# Fitting a nanobody to a helical face of a monooxygenase

The site on this antibiotic biosynthesis monooxygenase from Acetobacteraceae posed a mixed chemical problem. Its helices displayed alanines, valines and leucines among histidines and acids, so a nanobody had to cover nonpolar surface without stranding polar groups. All complexes here were modeled, and all binding outcomes were predicted from them rather than measured.

Target sequence: MTSPLTIVAEFRIPAEHRNHFLELCAYDSAHSVADESGCQRFEAVCPLDDPQTVILVEVYDDEAAFETHLATPHFKVFEVAVKELGADLVSLRKTARIAPAA

Starting nanobody, the first running best: EVQLLESGGGEVQPGGSLRLSCAASGFTLSNYIMSWYRQAPGKQREWVSTILRSGFAFYAESVKGRFTISRDNAKNTLYLQMSSLRAEDTAVYYCARDDANYEPNKGDTLDVWGQGTLVTVKP

The predicted pose of the binder on its target:
Amino acid sequence: MTSPLTIVAEFRIPAEHRNHFLELCAYDSAHSVADESGCQRFEAVCPLDDPQTVILVEVYDDEAAFETHLATPHFKVFEVAVKELGADLVSLRKTARIAPAA
Amino acid sequence: EVQLLESGGGEVQPGGSLRLSCAASGFTLSNYIMSWYRQAPGKQREWVSTILRSGFAFYAESVKGRFTISRDNAKNTLYLQMSSLRAEDTAVYYCARDDANYEPNKGDTLDVWGQGTLVTVKP
Repeated sequence: MTSPLTIVAEFRIPAEHRNHFLELCAYDSAHSVADESGCQRFEAVCPLDDPQTVILVEVYDDEAAFETHLATPHFKVFEVAVKELGADLVSLRKTARIAPAA
Repeated sequence: EVQLLESGGGEVQPGGSLRLSCAASGFTLSNYIMSWYRQAPGKQREWVSTILRSGFAFYAESVKGRFTISRDNAKNTLYLQMSSLRAEDTAVYYCARDDANYEPNKGDTLDVWGQGTLVTVKP
């Protein structure tokens, strides 16, 4: 039995592209949840005190499910668009769920 | 009732240009993320370009600088302007509607596809 893999990715976005990036995050979220059986949850959140930061919280069944995500067409679109919007990946952390229990 | 119909394909010489059209019926095109895909004989379907509801557009690296996606909301039509065409651009081109709403357990968000239009770039 393995714990779900939680990805926490933080992006910093140029102000002029913020709305486009939010739409892109909604796109990646919708496709990931709908098209990937191994994606349990995909949320994009913004710190209330930092409007140029977006944090993605993604939950996968395991590492293999995350690797499947990275191979999807919708991730390819996201990857290209991140580069073109000038979004900066500040950090990406792979974490294990401690609570609640899986 | 919901349909996408591609047109504008044909034969062209290397370096030539074509404009593909994708007429939408049964829905308002600007309410959806729209994409172009292509499939060469014996190959897997390949992403070409996507236009967001906001109008911002993205392109696969292989076509960047040569292809332009756009839409005319009054005509409810999506376009792909192709220039500097190469033999490797030969494929059936498809437009697709993306219903990228957050709904757990929903199937593929690319829910409507056209029948495709063939583009042939002569060797």

## Design 1: F to N at position 58, A to S at position 100

The binder's F58, in CDR2, rested on target A81, E84 and L85, and its A100, in CDR3, met target Y27. Under these mutations, predicted binding was worse.

N58 kept target A81 and hydrogen-bonded to the V77 backbone, while S100 found no stable partner. Lost nonpolar contact probably mattered, though neither mutation was isolated.

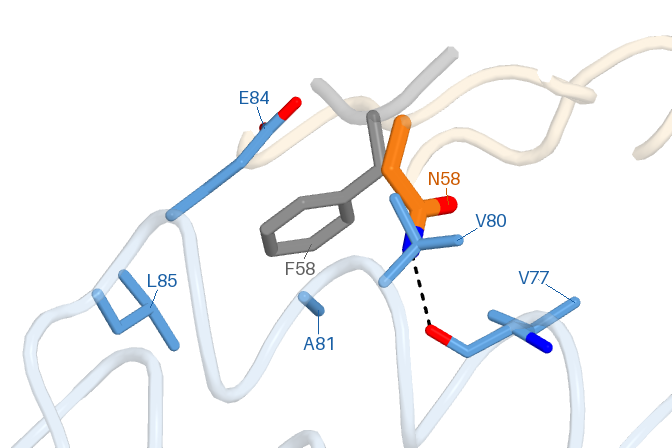
F to N at position 58 beside target V77, A81, E84 and L85, with the old side chain gray, the new orange and target residues blue. The close-ups each come from a single predicted structure, whose polar contacts are dashed; the description keeps to bonds found in a majority of the models.

## Design 2: N to V at position 105

N105, in the binder's CDR3, only grazed target V33. Valine was a predicted loss for binding.

V105 made no lasting contact, and so small a difference did not explain the result.

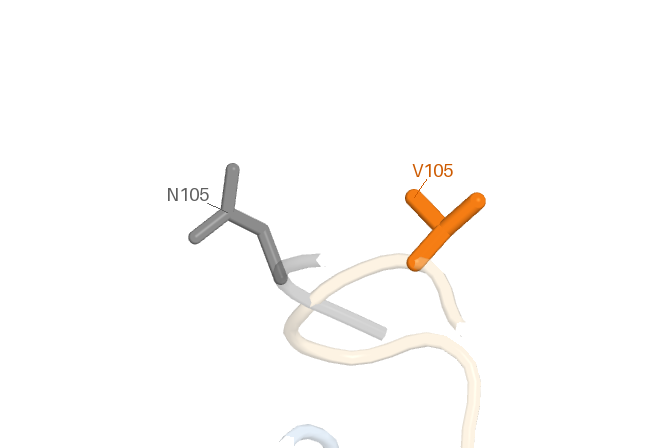
N to V at position 105, with the old binder overlaid on the new pose.

## Design 3: D to R at position 98, G to F at position 107

In CDR3, D98 hydrogen-bonded to target H31, and G107 brushed target A34 and D35. The two mutations were expected to lower affinity.

R98 bonded to target Y27 instead, F107 skimmed target A34, and binder T109 also let go of H31. Abandoning that histidine was a plausible cause.

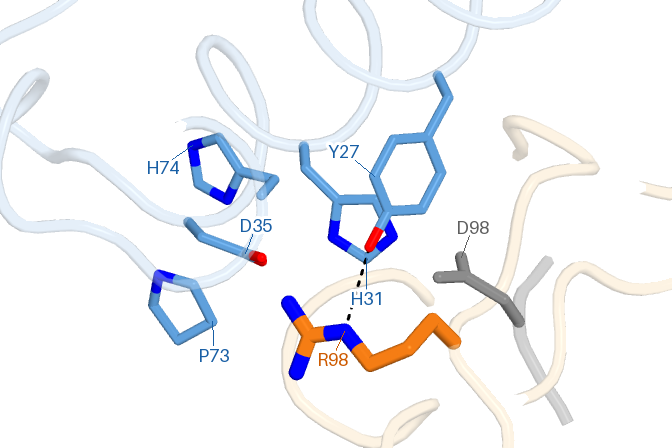
D to R at position 98, with target Y27, H31 and D35.

## Design 4: P to W at position 104

The binder's P104, in CDR3, lay against target V33. In the models, tryptophan appeared to compromise binding.

W104 still met V33, but binder T109 lost its backbone hydrogen bond to target D35. Proline's rigidity may have helped shape the loop.

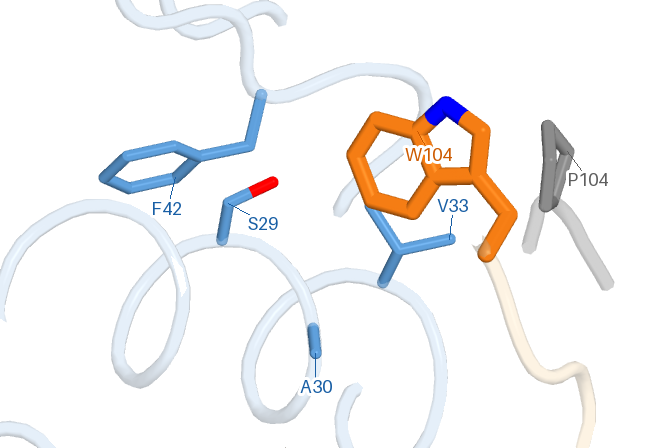
P to W at position 104 near target S29, A30 and V33, with the old binder overlaid on the new pose.

## Design 5: A to L at position 100

The binder's A100 touched only target Y27. With leucine there, predicted binding was better, and this design replaced the start as the running best.

L100 spanned target A26, Y27 and A30, while binder I33 and L52 gained contact with target E23 and H20, respectively. In this loop, the longer side chain probably covered the helix more fully.

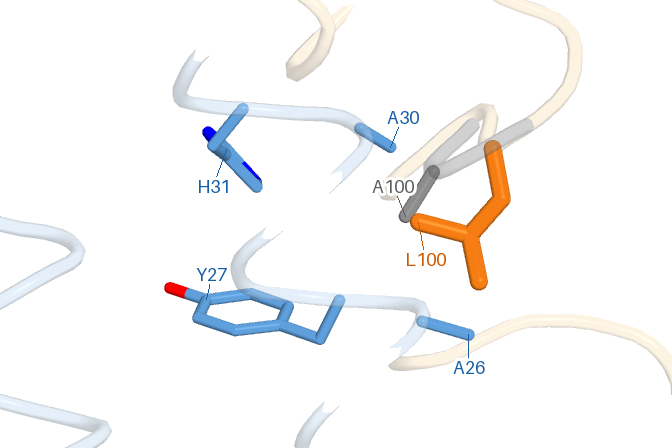
A to L at position 100, with target A26, Y27 and A30.

## Design 6: R to Y at position 53, N to L at position 105

R53, in CDR2, formed a salt bridge with target E23, and binder N105 now shared a backbone hydrogen bond with target V33. The pair of mutations was a computed loss for binding.

Y53 kept a backbone bond to E23 but lacked the charge, L105 disengaged, and binder S54 lost its bond to target H20. Any of these losses could have contributed.

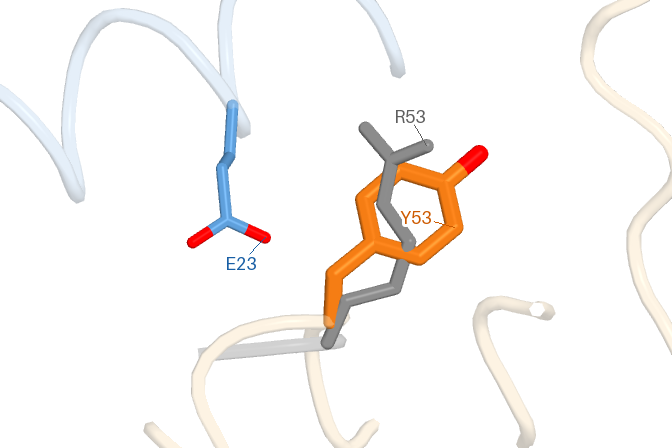
R to Y at position 53, with target E23.

## Design 7: Y to D at position 102

Y102, in CDR3, covered target A30, V33 and A34. Aspartate was expected to leave affinity roughly intact, and the running best stood.

D102 had no stable contact, and binder P104 and N105 both released V33. The ring's contacts were apparently dispensable, however substantial they looked.

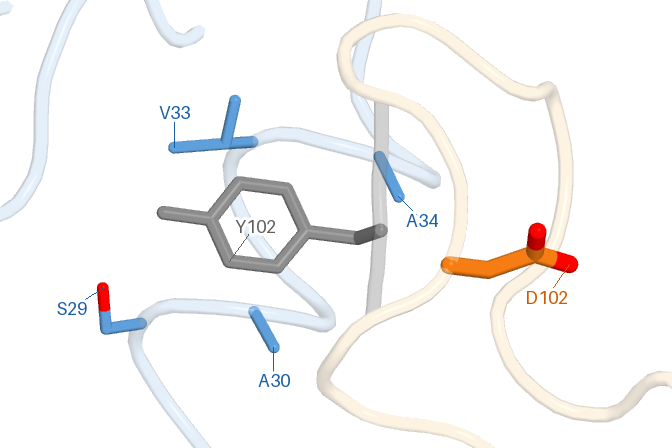
Y to D at position 102, with target A30, V33 and A34.

## Design 8: R to K at position 53

The binder's R53 held target E23 through packing, a backbone hydrogen bond and a salt bridge. In the predictions, lysine appeared about neutral and was not kept.

K53 preserved all but the salt bridge, suggesting that this ion pair added little.

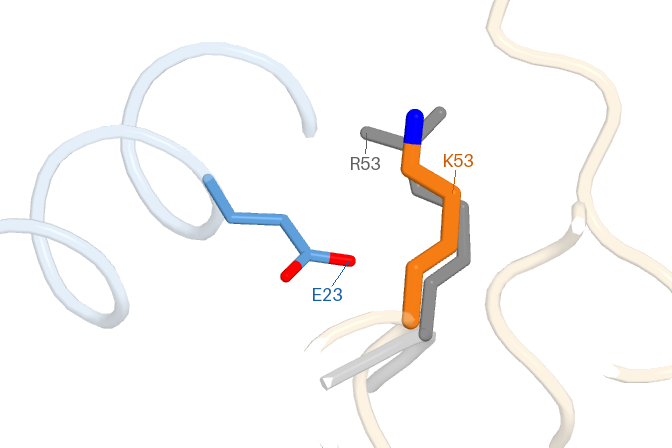
R to K at position 53, with target E23.

## Design 9: F to R at position 58, D to G at position 108

Binder F58 sat on target A81, E84 and L85, while D108, in CDR3, lay near the like-charged target D35. Under these mutations, predicted binding was far worse.

The complex could not be placed reliably, so new contacts were unknown. Putting a charge on a largely nonpolar patch was one possible cause, and loosening CDR3 with glycine another.

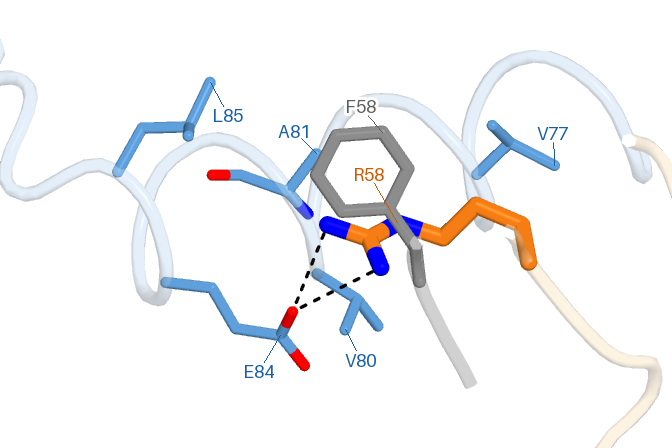
F to R at position 58, with target V77, A81, E84 and L85.

## Design 10: D to Q at position 98

Binder D98 touched target Y27 and H31 and hydrogen-bonded to the latter. Glutamine was a large predicted loss for binding.

Q98 kept only Y27, and binder L100 lost target A26, Y27 and A30. New backbone bonds to target A34 did not compensate. The short carboxylate probably anchored the loop on H31.

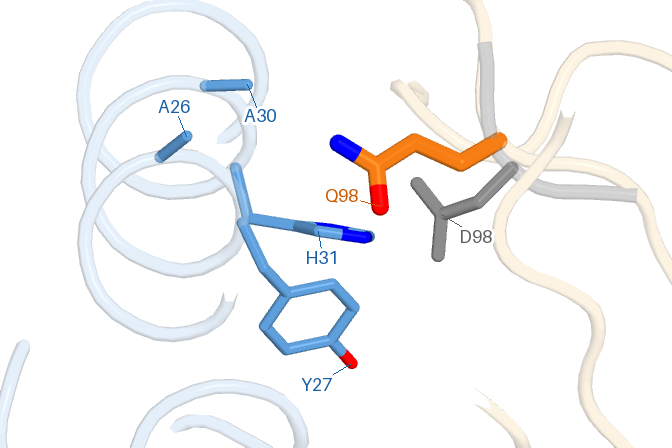
D to Q at position 98, with target A26, Y27, A30 and H31.

## Design 11: D to L at position 111

D111, late in CDR3, had no stable target partner. Leucine was expected to raise affinity, and it joined L100 in the running best.

L111 lay against target H31, and binder L110 gained target A30 and A34, although L100 left A30. Binder D108 also no longer sat near target D35. Better nonpolar coverage and less repulsion may both have helped.

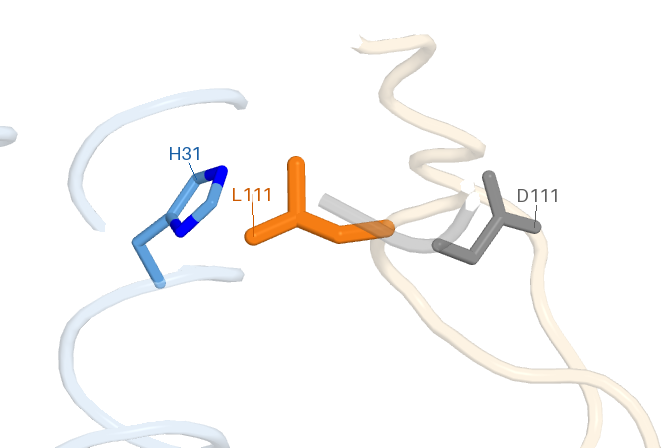
D to L at position 111, with target H31.

## Design 12: N to G at position 101

N101, in CDR3, made no lasting contact with the target. As modeled, glycine appeared about neutral, so the running best was unchanged.

G101 was equally unengaged. Binder D98 gained a hydrogen bond to target Y27 while some packing on Y27 and H31 vanished, perhaps an even trade.

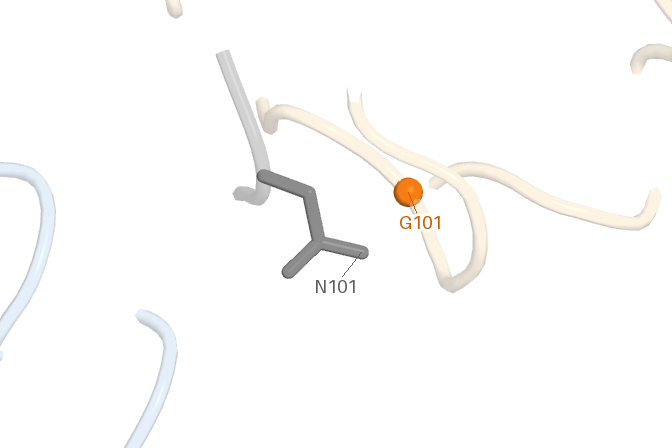
N to G at position 101, with the old binder overlaid on the new pose.

## Design 13: L to F at position 100

Binder L100 now rested on target A26 and Y27. With phenylalanine, predicted binding was essentially unaffected, and leucine stayed.

F100 met the same residues, so the ring seemed to offer nothing extra.

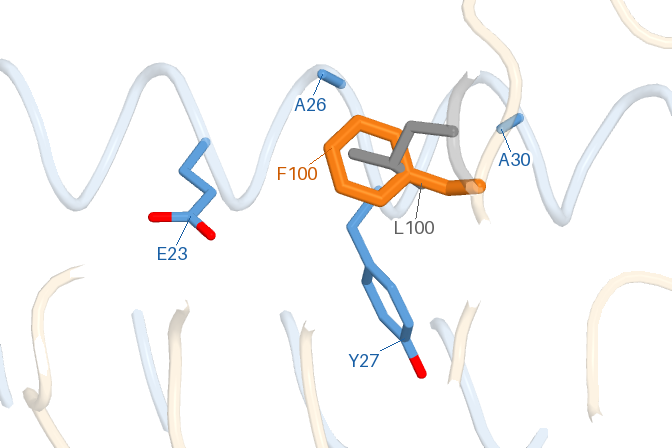
L to F at position 100, with target A26 and Y27.

## Design 14: L to M at position 100

Methionine next replaced the leucine lying on target A26 and Y27. The mutation was roughly binding-neutral in the prediction and was not carried forward.

M100 also reached target E23, but added reach apparently bought little.

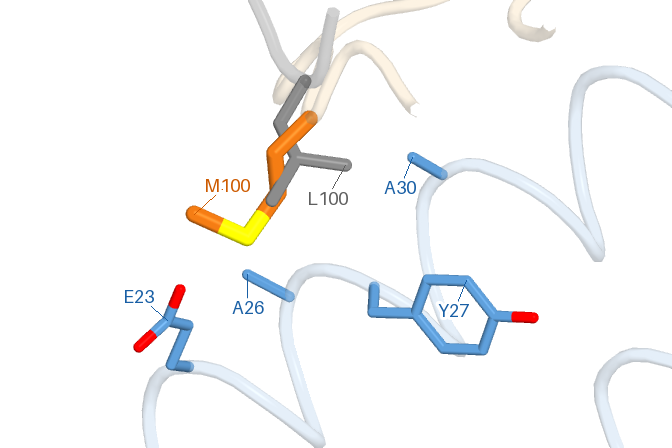
L to M at position 100, with target E23, A26 and Y27.

## Design 15: N to V at position 105, D to K at position 108

By now, neither binder N105 nor D108 had a stable target contact. Together, the mutations were expected to raise affinity, and both entered the running best.

V105 grazed target V33 and A34, K108 brushed target A34 and D35, and binder K106 bonded to the V33 backbone. A positive charge plausibly suited this acidic edge. Valine alone had fared worse in design 2, but in a different background, so lysine could not take sole credit.

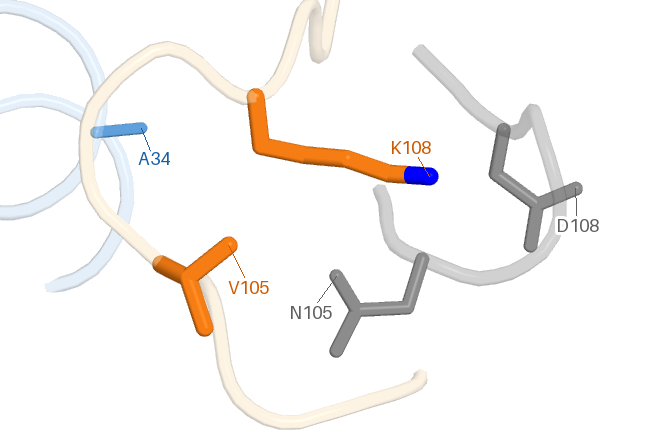
N to V at position 105 and D to K at position 108 near target A34, with the old binder overlaid on the new pose.

## Design 16: L to A at position 100, N to G at position 101

Binder L100 touched target A26 and Y27, while N101 remained unengaged. In the models, the pair of mutations appeared to boost binding and gave a new running best.

A100 kept target Y27, G101 skimmed target A26 and A30, and binder Y102 and P104 gained target A26 and S29, respectively. Alanine had earlier trailed leucine and glycine alone had been neutral, so the small residues may have let this altered loop settle differently.

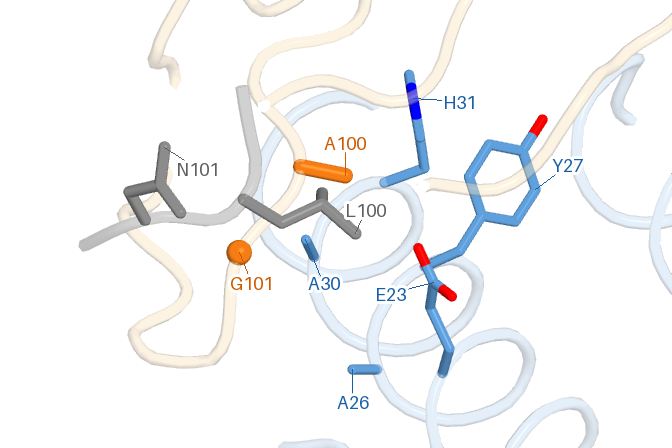
L to A at position 100 and N to G at position 101, with target A26, Y27 and A30.

## The resulting nanobody

Design 16 was the overall best, with a confidently modeled interface and far better predicted binding than the start. It carried G101, V105, K108 and L111, with position 100 back at alanine.

Final sequence: EVQLLESGGGEVQPGGSLRLSCAASGFTLSNYIMSWYRQAPGKQREWVSTILRSGFAFYAESVKGRFTISRDNAKNTLYLQMSSLRAEDTAVYYCARDDAGYEPVKGKTLLVWGQGTLVTVKP

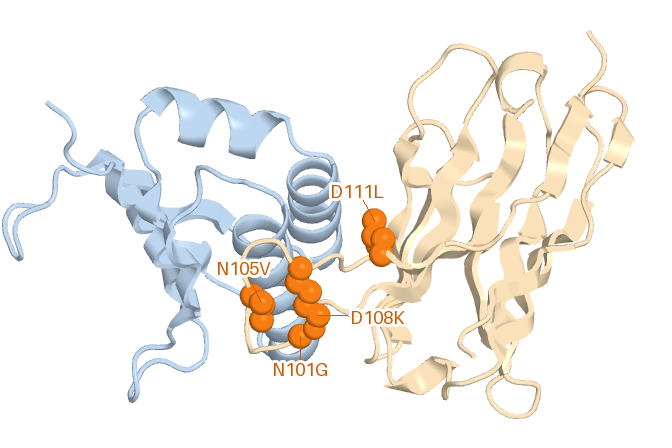
The final complex, with the target pale blue, the binder pale orange and side chains that differ from the start as orange spheres.

## What this target wanted from a binder

The predictions favored a short acid at binder position 98, bonded to target H31, with leucines 110 and 111 packed alongside. In CDR2, they favored keeping aromatic F58 on the target patch around A81, though it was never mutated alone. Binder S54 bonded to target H20 and E23, and binder W47 and F56 covered nonpolar surface, but none was varied. Position 53 accepted arginine or lysine.

Along CDR3, the models preferred proline to tryptophan at 104, and favored K108, paired with V105, toward the acidic edge. Position 100 suited nonpolar side chains whose best size depended on the surrounding loop, with alanine beside G101 doing best.

The predictions argued against longer, non-acidic residues at 98, aspartate at 111 and, less certainly, polar or charged residues at 58.